# Nanobody design against an SCP domain-containing protein from unclassified Moorena

Target sequence: MANNSAQSWANHLASNGIFKHSNTNNVGENLFVSYTTASSVDTATLANQAVTNWYEEVSDYDYANPGFSGKTGHFTQVVWKNSTQLGCGAAQGVKTIQGRQYNAFYVVCQYGPAGNVLGQFPNNVMKP

Starting nanobody, numbered sequentially along the chain: DVQLVESGGGLVHPGGSLRLSCAASGRTSSIRIMGWFRQAPGKDREFVAAISRLGRITYYADSVQGRFTISRDNDKNSVYLQMNSLKPEDTAVYYCAATYSPYDSEVPPAYDYWGRGTQVTVSS

The predicted pose of the binder on its target:
């Protein structure tokens, strides 16, 4: 897993105006997109938006009943203890939503080894 | 469901300040982003500012950056918009909005709940 893989996927999402997982073998993957009329978003701001939005899913996570949920899957990947490698990429595209054009800023992060493995949540997603 | 009630609108001279409040009630625990939009007569509703549920990320339209500050008080389920250095072009109805989606903070169709709005008028 390397920044080149995540960056290549971010470029693909932006070029095609799509938002879907890469299905890259043996990695966990978090995706983020921000639509804005702003002409630019600096990379540090965009990265912070992505990670913070993924992490804030912690509000829905039930530590007393650990497991996977679509509502918390980004958070659990972010904090997954055994995911020790991280590669991220970002790219800009354009998207029309209900007749209005927005700049679309994509972030892709890939984690190795993949998180969100059933049966492993208690050991990998710890209370703060 | 969620109900949003804005307050604090009014008439103010150019260069002045105003603070809007939005109180949320109902099933507020699943809201991921709250924000402010505005609509001037004859214009589309436009994004002003938004804040994440935990308050760690704020978003601003270019036209208000540096003049407006969004904040929240989770104990009161309230979001605030401090508007400084007001200009006649800030005149609009200001709407509070809330969404379960973490991704589309500036996109009006992504917002699930809307307040009724509060009028802000900046005039000599």
């Amino acid at each position: 897993m390397a920044n080149n893989s995540a960056q290549s996927w971010a470029n693909h999402l932006a070029s095609n105006g799509i938002f879907k997982h890469s299905n890259t073998n043996n990695v966990g993957e978090n995706l983020f997109v921000s639509y804005t009329t702003a002409s630019s978003v600096d990379t540090a701001t965009l990265a912070n938006q992505a990670v913070t939005n993924w992490y804030e899913e912690v509000s829905d996570y039930d530590y007393a009943n650990p497991g996977f949920s679509g509502k918390t899957g980004h958070f659990t990947q972010v904090v997954w203890k055994n995911s020790t490698q991280l590669g991220c990429g970002a790219a800009q595209g354009v998207k029309t939503i209900q007749g209005r054009q927005y700049n679309a800023f994509y972030v892709v992060c890939q984690y190795g080894p993949a998180g969100n493995v059933l049966g492993q949540f208690p050991n990998n997603v710890m209370k703060p | 469901d969620v109900q949003l009630v804005e307050s604090g609108g009014g008439l103010v001279h150019p260069g002045g300040s105003l603070r809007l409040s939005c109180a949320a009630s109902g099933r507020t625990s699943s809201i991921r982003i709250m924000g402010w939009f505005r609509q001037a007569p004859g214009k589309d509703r436009e994004f002003v500012a938004a804040i994440s549920r935990l308050g760690r990320i704020t978003y601003y339209a270019d036209s208000v950056q540096g003049r407006f500050t969004i904040s929240r008080d989770n104990d009161k389920n309230s979001v605030y918009l401090q508007m400084n250095s007001l200009k006649p072009e800030d005149t609009a109805v200001y709407y509070c909005a809330a969404t379960y989606s973490p991704y589309d903070s500036e996109v009006p169709p992504a917002y699930d709940y809307w307040g009724r709005g509060t009028q802000v008028t900046v005039s000599s």

All structures were computer models, and their effects on binding were predicted rather than measured.

## 1. D104E

The CDR3 mutation D104E gave a predicted gain and became the template. Both aspartate and glutamate lay against Y35 on a target strand. Glutamate keeps the charge and adds a methylene, which may have helped it reach the ring, though the contacts showed no clear difference.

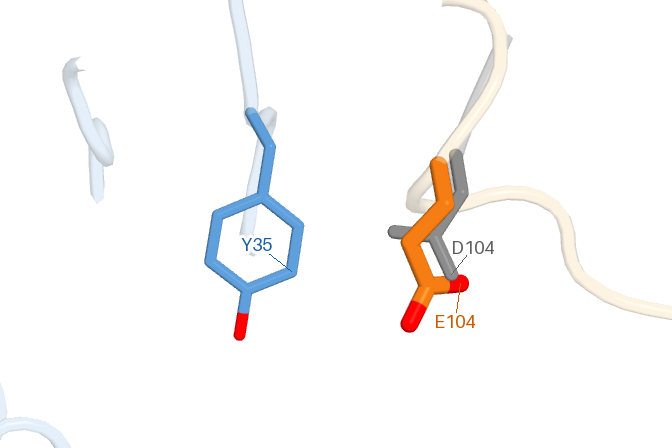
D104E beside target Y35, with the old side chain in gray, the new one in orange and the target in blue. Each close-up shows one of several predicted models, with close polar atoms joined by dashes; the text counts only contacts that most of the models share.

## 2. Y103M and E106Q

Combining Y103M and E106Q in CDR3 produced a predicted loss. Tyrosine had touched target F19, F32 and V33, whereas methionine missed F32. Glutamine kept the hydrogen bond to target T36 and added a backbone pairing with Y35, but binder E104 left that tyrosine. Losing the aromatic ring was a plausible cause, though the mutations were not separated.

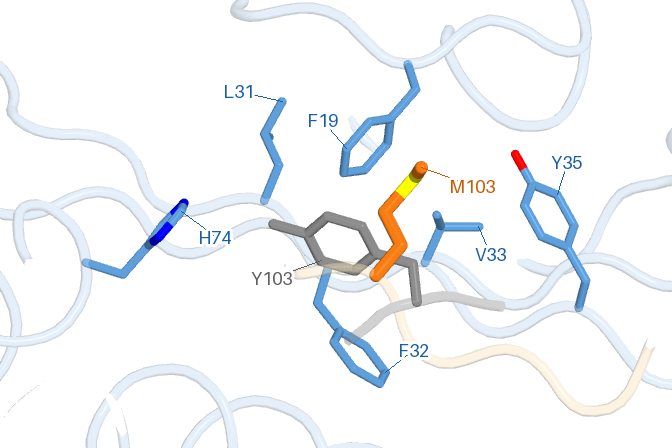
Y103M with target F19, F32, V33 and their neighbors.

## 3. R53K and P109S

R53K in CDR2 and P109S in CDR3 together brought a predicted gain, and both joined D104E in the template. Lysine preserved arginine's salt bridge to target D60, its hydrogen bond to S59 and its backbone bond to E56, so a positive charge still faced this acidic helix. Serine touched target Q98, as proline had. These similar contacts did not reveal which mutation helped.

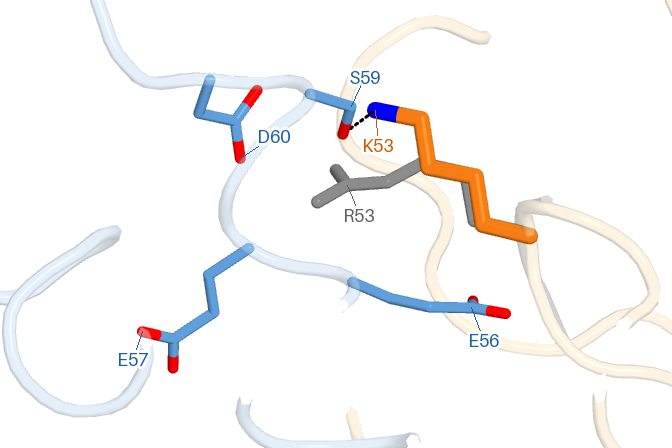
R53K with target E56, E57, S59 and D60.

## 4. V107L

A large predicted loss followed V107L in CDR3. Leucine met the same hydrophobic target residues as valine, Y35, I97 and Y102, but binder S109 lost touch with target Q98. The longer side chain may have fitted poorly and displaced the neighboring part of the loop.

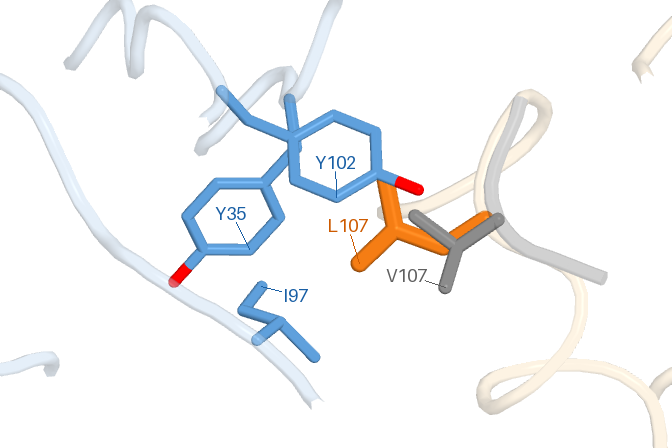
V107L among target Y35, I97 and Y102.

## 5. E106M and A110E

The candidate carrying E106M and A110E in CDR3 showed a large predicted loss. Methionine gave up glutamate's hydrogen bonds to target T36 and the T37 backbone, although its own backbone paired with Y35. Binder E104 also left Y35, and K53 lost its bond to target S59. Position 110 made no lasting contact either way. The missing polar group at 106 was a likely contributor, but the added charge at 110 could also have mattered.

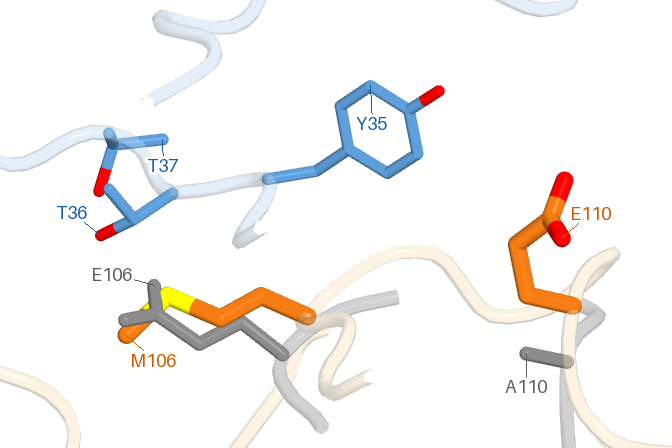
E106M and A110E with target Y35, T36 and T37.

## 6. L54F and I57M

L54F with I57M, both in CDR2, led to a large predicted loss. Phenylalanine reached target S59 but lacked leucine's backbone hydrogen bond to E56. Methionine retained target Q49 and T52 while losing N48. Binder K53 and R56 also lost their backbone bonds to E56, and the K53 salt bridge to D60 broke, suggesting that the loop had shifted on the helix.

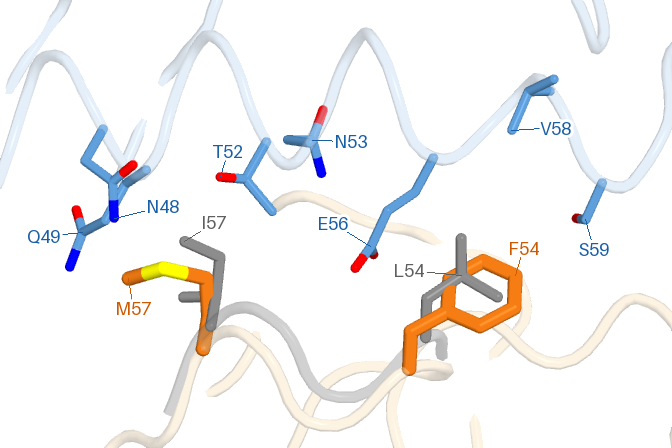
I57M and L54F with target residues including N48, Q49, T52, E56 and S59.

## 7. L54V and G55A

The neighboring CDR2 mutations L54V and G55A also came out as a large predicted loss. Alanine rested against target T52 and E56, where glycine had only grazed E56. However, the backbones of binder positions 53, 54 and 56 stopped bonding to E56, and K53 lost its salt bridge to D60. Branching at 54 or the loss of glycine's flexibility could have distorted the turn.

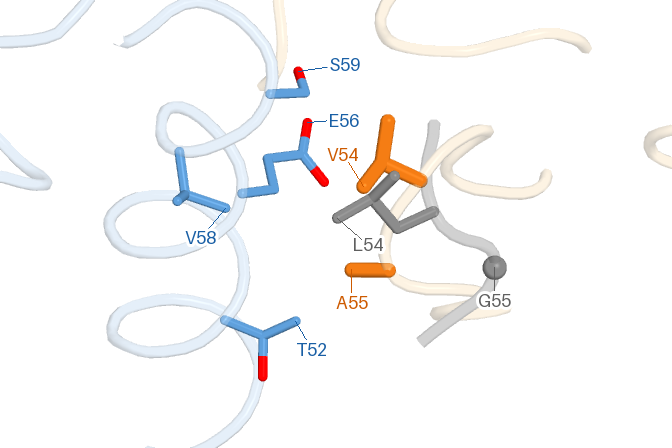
L54V and G55A with target T52, E56, V58 and S59.

## 8. S29L and Y103N

Pairing S29L in CDR1 with Y103N in CDR3 resulted in a predicted loss. Serine had brushed target D60, while leucine found no stable partner. Asparagine kept target V33 but lost F19 and F32. A small polar side chain probably covered this hydrophobic patch poorly, although its effect was not isolated.

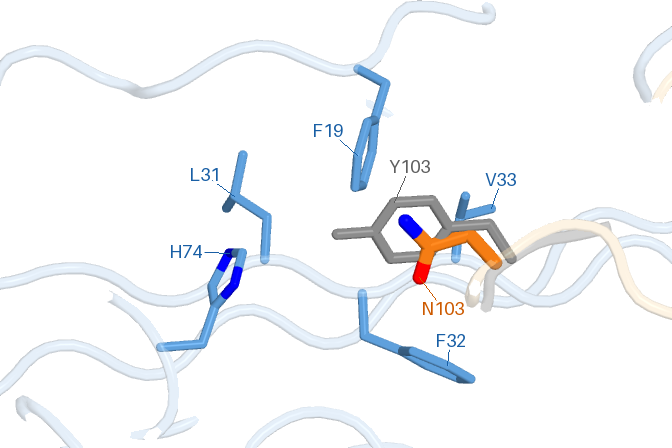
Y103N with target F19, F32, V33 and surrounding residues.

## 9. Y103R

On its own, Y103R caused a predicted loss. Arginine reached target F19 and V33 but not F32. Methionine and asparagine had missed that same phenylalanine, which suggested that tyrosine's broad ring covered the patch in a way these nonaromatic side chains could not.

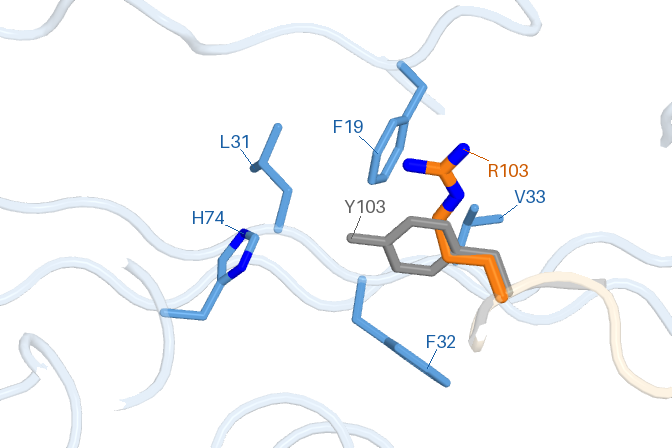
Y103R near target F19, F32 and V33.

## 10. I57F and S109N

For I57F in CDR2 with S109N in CDR3, the result was a large predicted loss. Isoleucine had spanned target N48, Q49 and T52, whereas phenylalanine touched only Q49. Asparagine, like serine, contacted target Q98. The visible damage was at 57, where a rigid ring may have suited the helix surface poorly.

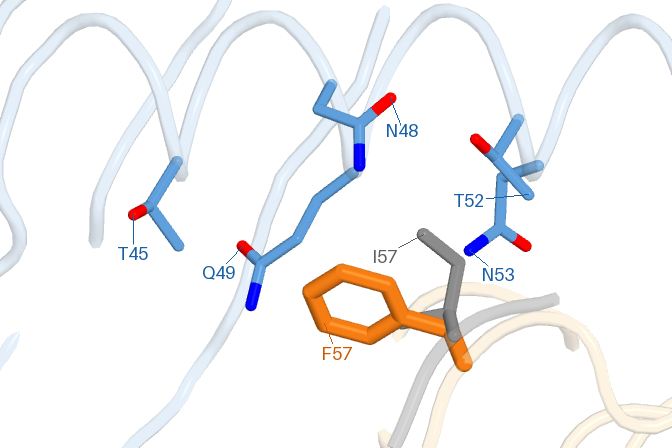
I57F with target helix residues including N48, Q49 and T52.

## 11. G55H

G55H in CDR2 registered a predicted loss. Histidine, like glycine, only skimmed target E56, and binder Y103 lost contact with target V33. The local contacts did not explain the outcome. Glycine may have allowed a backbone shape that other residues adopt less easily.

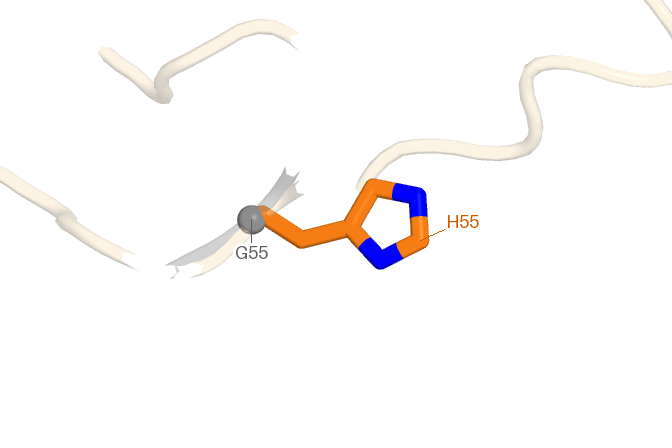
G55H, with no target residue close enough to be drawn.

## 12. I57F

Tested alone, I57F yielded a predicted loss. The ring touched target T52 but neither N48 nor Q49, again covering less of the helix than isoleucine. New bonds from binder framework residues D44 and R45 to target R100 did not compensate. The loss was smaller than in candidate 10, so S109N may have added a cost there.

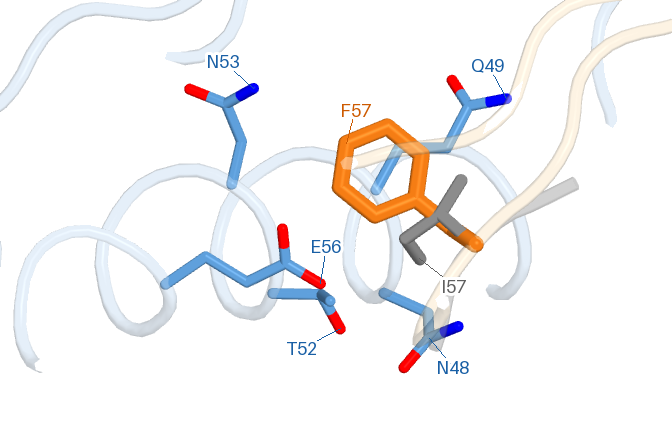
I57F with target N48, Q49, T52, N53 and E56.

## 13. R32S and E104L

A predicted loss came with R32S in CDR1 and E104L in CDR3. The short serine could not maintain arginine's hydrogen bond to the backbone of target N53. Leucine exchanged glutamate's contact with target Y35 for glancing contacts along F32 to Y35 and with N53. Binder Y59, Y103 and S109 also lost contacts, while R56 and E106 gained some. The interface seemed to have rearranged, and neither mutation could be singled out.

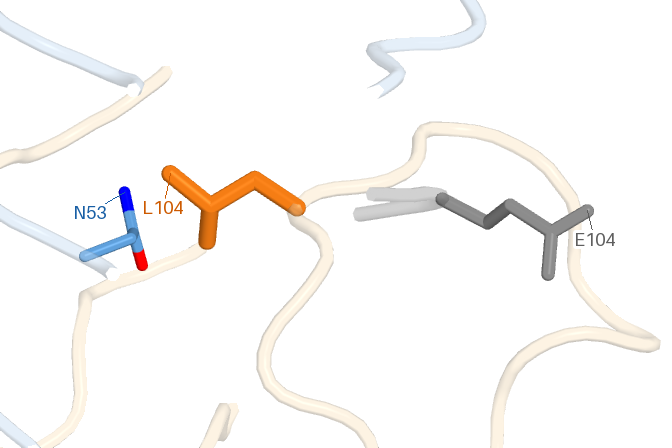
E104L near target N53, with the old binder laid onto the new pose.

## 14. R56L and I57N

R56L and I57N in CDR2 delivered a predicted gain, and both entered the template. Leucine kept the backbone bond to target E56 and the contact with T52, and lay against E56 where arginine had touched Y55. Asparagine replaced some of isoleucine's packing with hydrogen bonds to target T52 and the Q49 backbone. A hydrogen bond to target N53 appeared from the binder P102 backbone as the one from Y59 disappeared. The amide appeared to suit this polar helix face, but the gain belonged to the pair.

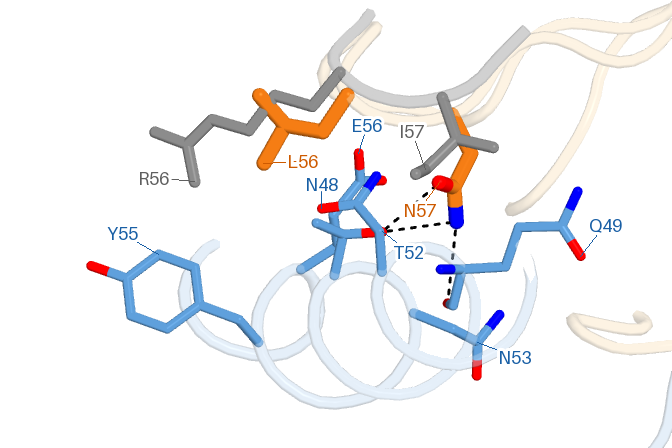
I57N and R56L with target residues including Q49, T52, Y55 and E56.

## 15. L54I and E106D

Though chemically conservative, L54I in CDR2 and E106D in CDR3 added up to a large predicted loss. Isoleucine preserved leucine's contacts with target E56. Aspartate still bonded to target T36 but no longer to the T37 backbone, presumably because it was shorter. A cost from isoleucine's different shape could not be excluded.

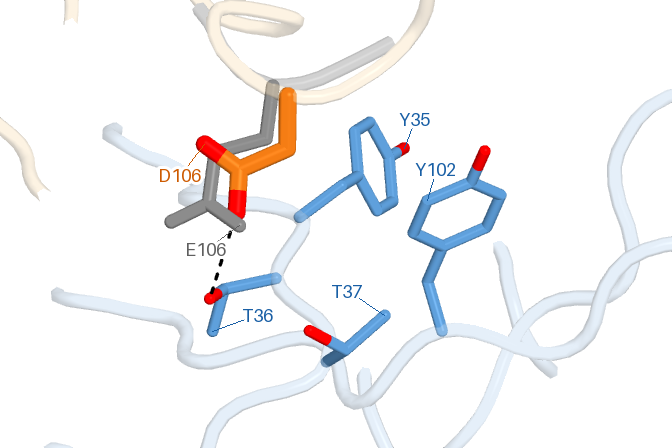
E106D with target Y35, T36, T37 and Y102.

## 16. N57V and D112E

N57V in CDR2 with D112E in CDR3 left predicted binding about unchanged, so the template was retained. Valine traded asparagine's hydrogen bonds for nonpolar contact with target T52, while position 112 had no steady partner. Binder Y59 regained its bond to target N53 as P102 lost its own, and R45 bonded to target R100. The asparagine's bonds therefore seemed replaceable, and R56L may have contributed to the earlier gain.

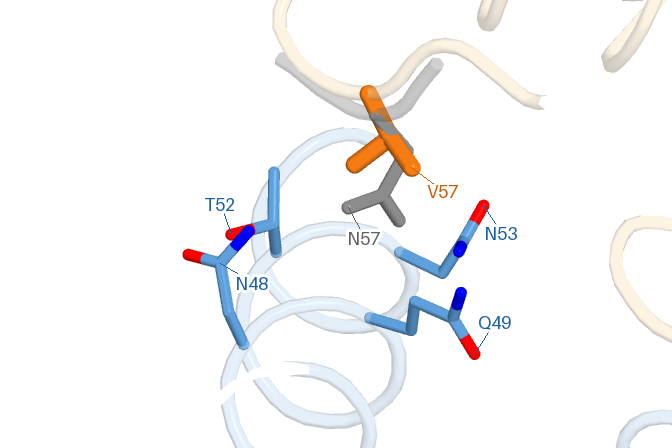
N57V with target N48, Q49, T52 and N53.

## 17. L54N and S109Y

With L54N in CDR2 and S109Y in CDR3, the candidate took a large predicted loss. Both new residues kept their predecessors' target partners, E56 and Q98 respectively. However, binder L56 lost its hold on E56, and N57 lost its hydrogen bond to T52. A new salt bridge from binder R32 to E56 did not make up for this. As with some earlier mutations at 54, CDR2 appeared unsettled, though the bulky tyrosine could have contributed.

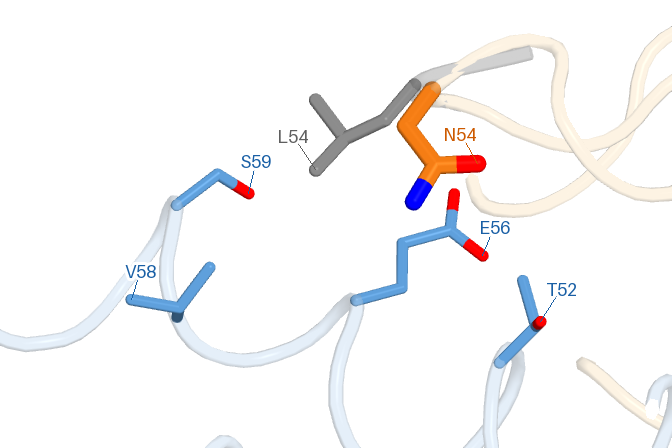
L54N with target T52, E56, V58 and S59.

## 18. P102L

The CDR3 mutation P102L gave a predicted loss. Proline's backbone had bonded to target N53, whereas leucine made only faint contacts with F32, N53 and E57. Binder R32 also left N53 for target E57, D60 and K71. Proline's rigid ring may have held the loop in a shape that supported both links to N53.

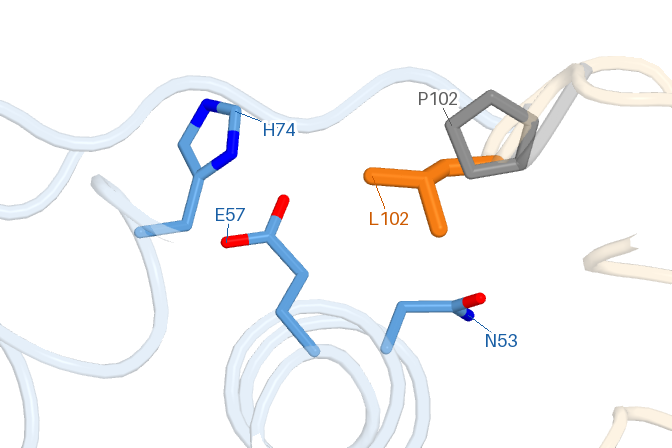
P102L with target N53, E57 and H74.

## The resulting design

Candidate 14 was the best overall, carrying R53K, R56L, I57N, D104E and P109S. It showed a large predicted gain over the starting nanobody, with moderate confidence in the modelled interface.

Final sequence: DVQLVESGGGLVHPGGSLRLSCAASGRTSSIRIMGWFRQAPGKDREFVAAISKLGLNTYYADSVQGRFTISRDNDKNSVYLQMNSLKPEDTAVYYCAATYSPYESEVPSAYDYWGRGTQVTVSS

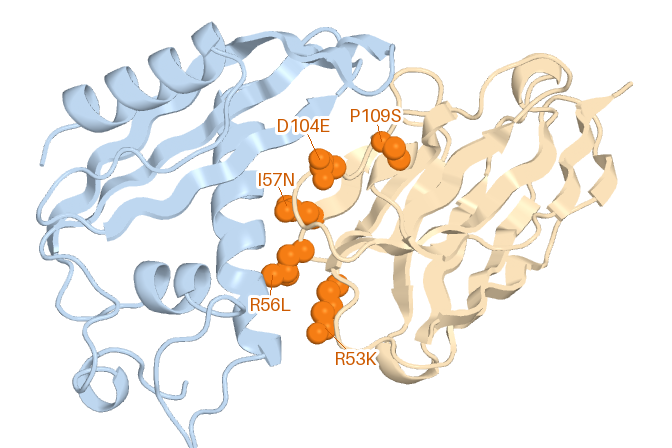
The whole final complex, with the target in pale blue, the binder in pale orange and side chains that differ from the start as orange spheres.

## What the predictions favor

On the target helix, the predictions favor a CDR2 turn that bonds to E56 through binder S52 and the backbones of positions 53, 54 and 56. They favor a positive side chain at 53 facing target D60, leucine at 54 and glycine at 55. Every replacement of L54 accompanied a large predicted loss, though always alongside a second mutation. Leucine at 56 works with a compact asparagine or valine at 57, near target T52. Binder R32 and P102 supply hydrogen bonds to target N53.

On the target strands and adjoining loops, they favor tyrosine at binder 103 over target F19, F32 and V33, glutamate at 104 against Y35, and a glutamate at 106 long enough to reach both T36 and T37. Valine suits 107, among target Y35, I97 and Y102, and a small serine is compatible with 109, beside Q98.

The predictions argue against phenylalanine at binder 57, a nonaromatic residue at 103, leucine at 102 or 107, and mutations that pull the CDR2 backbone away from target E56.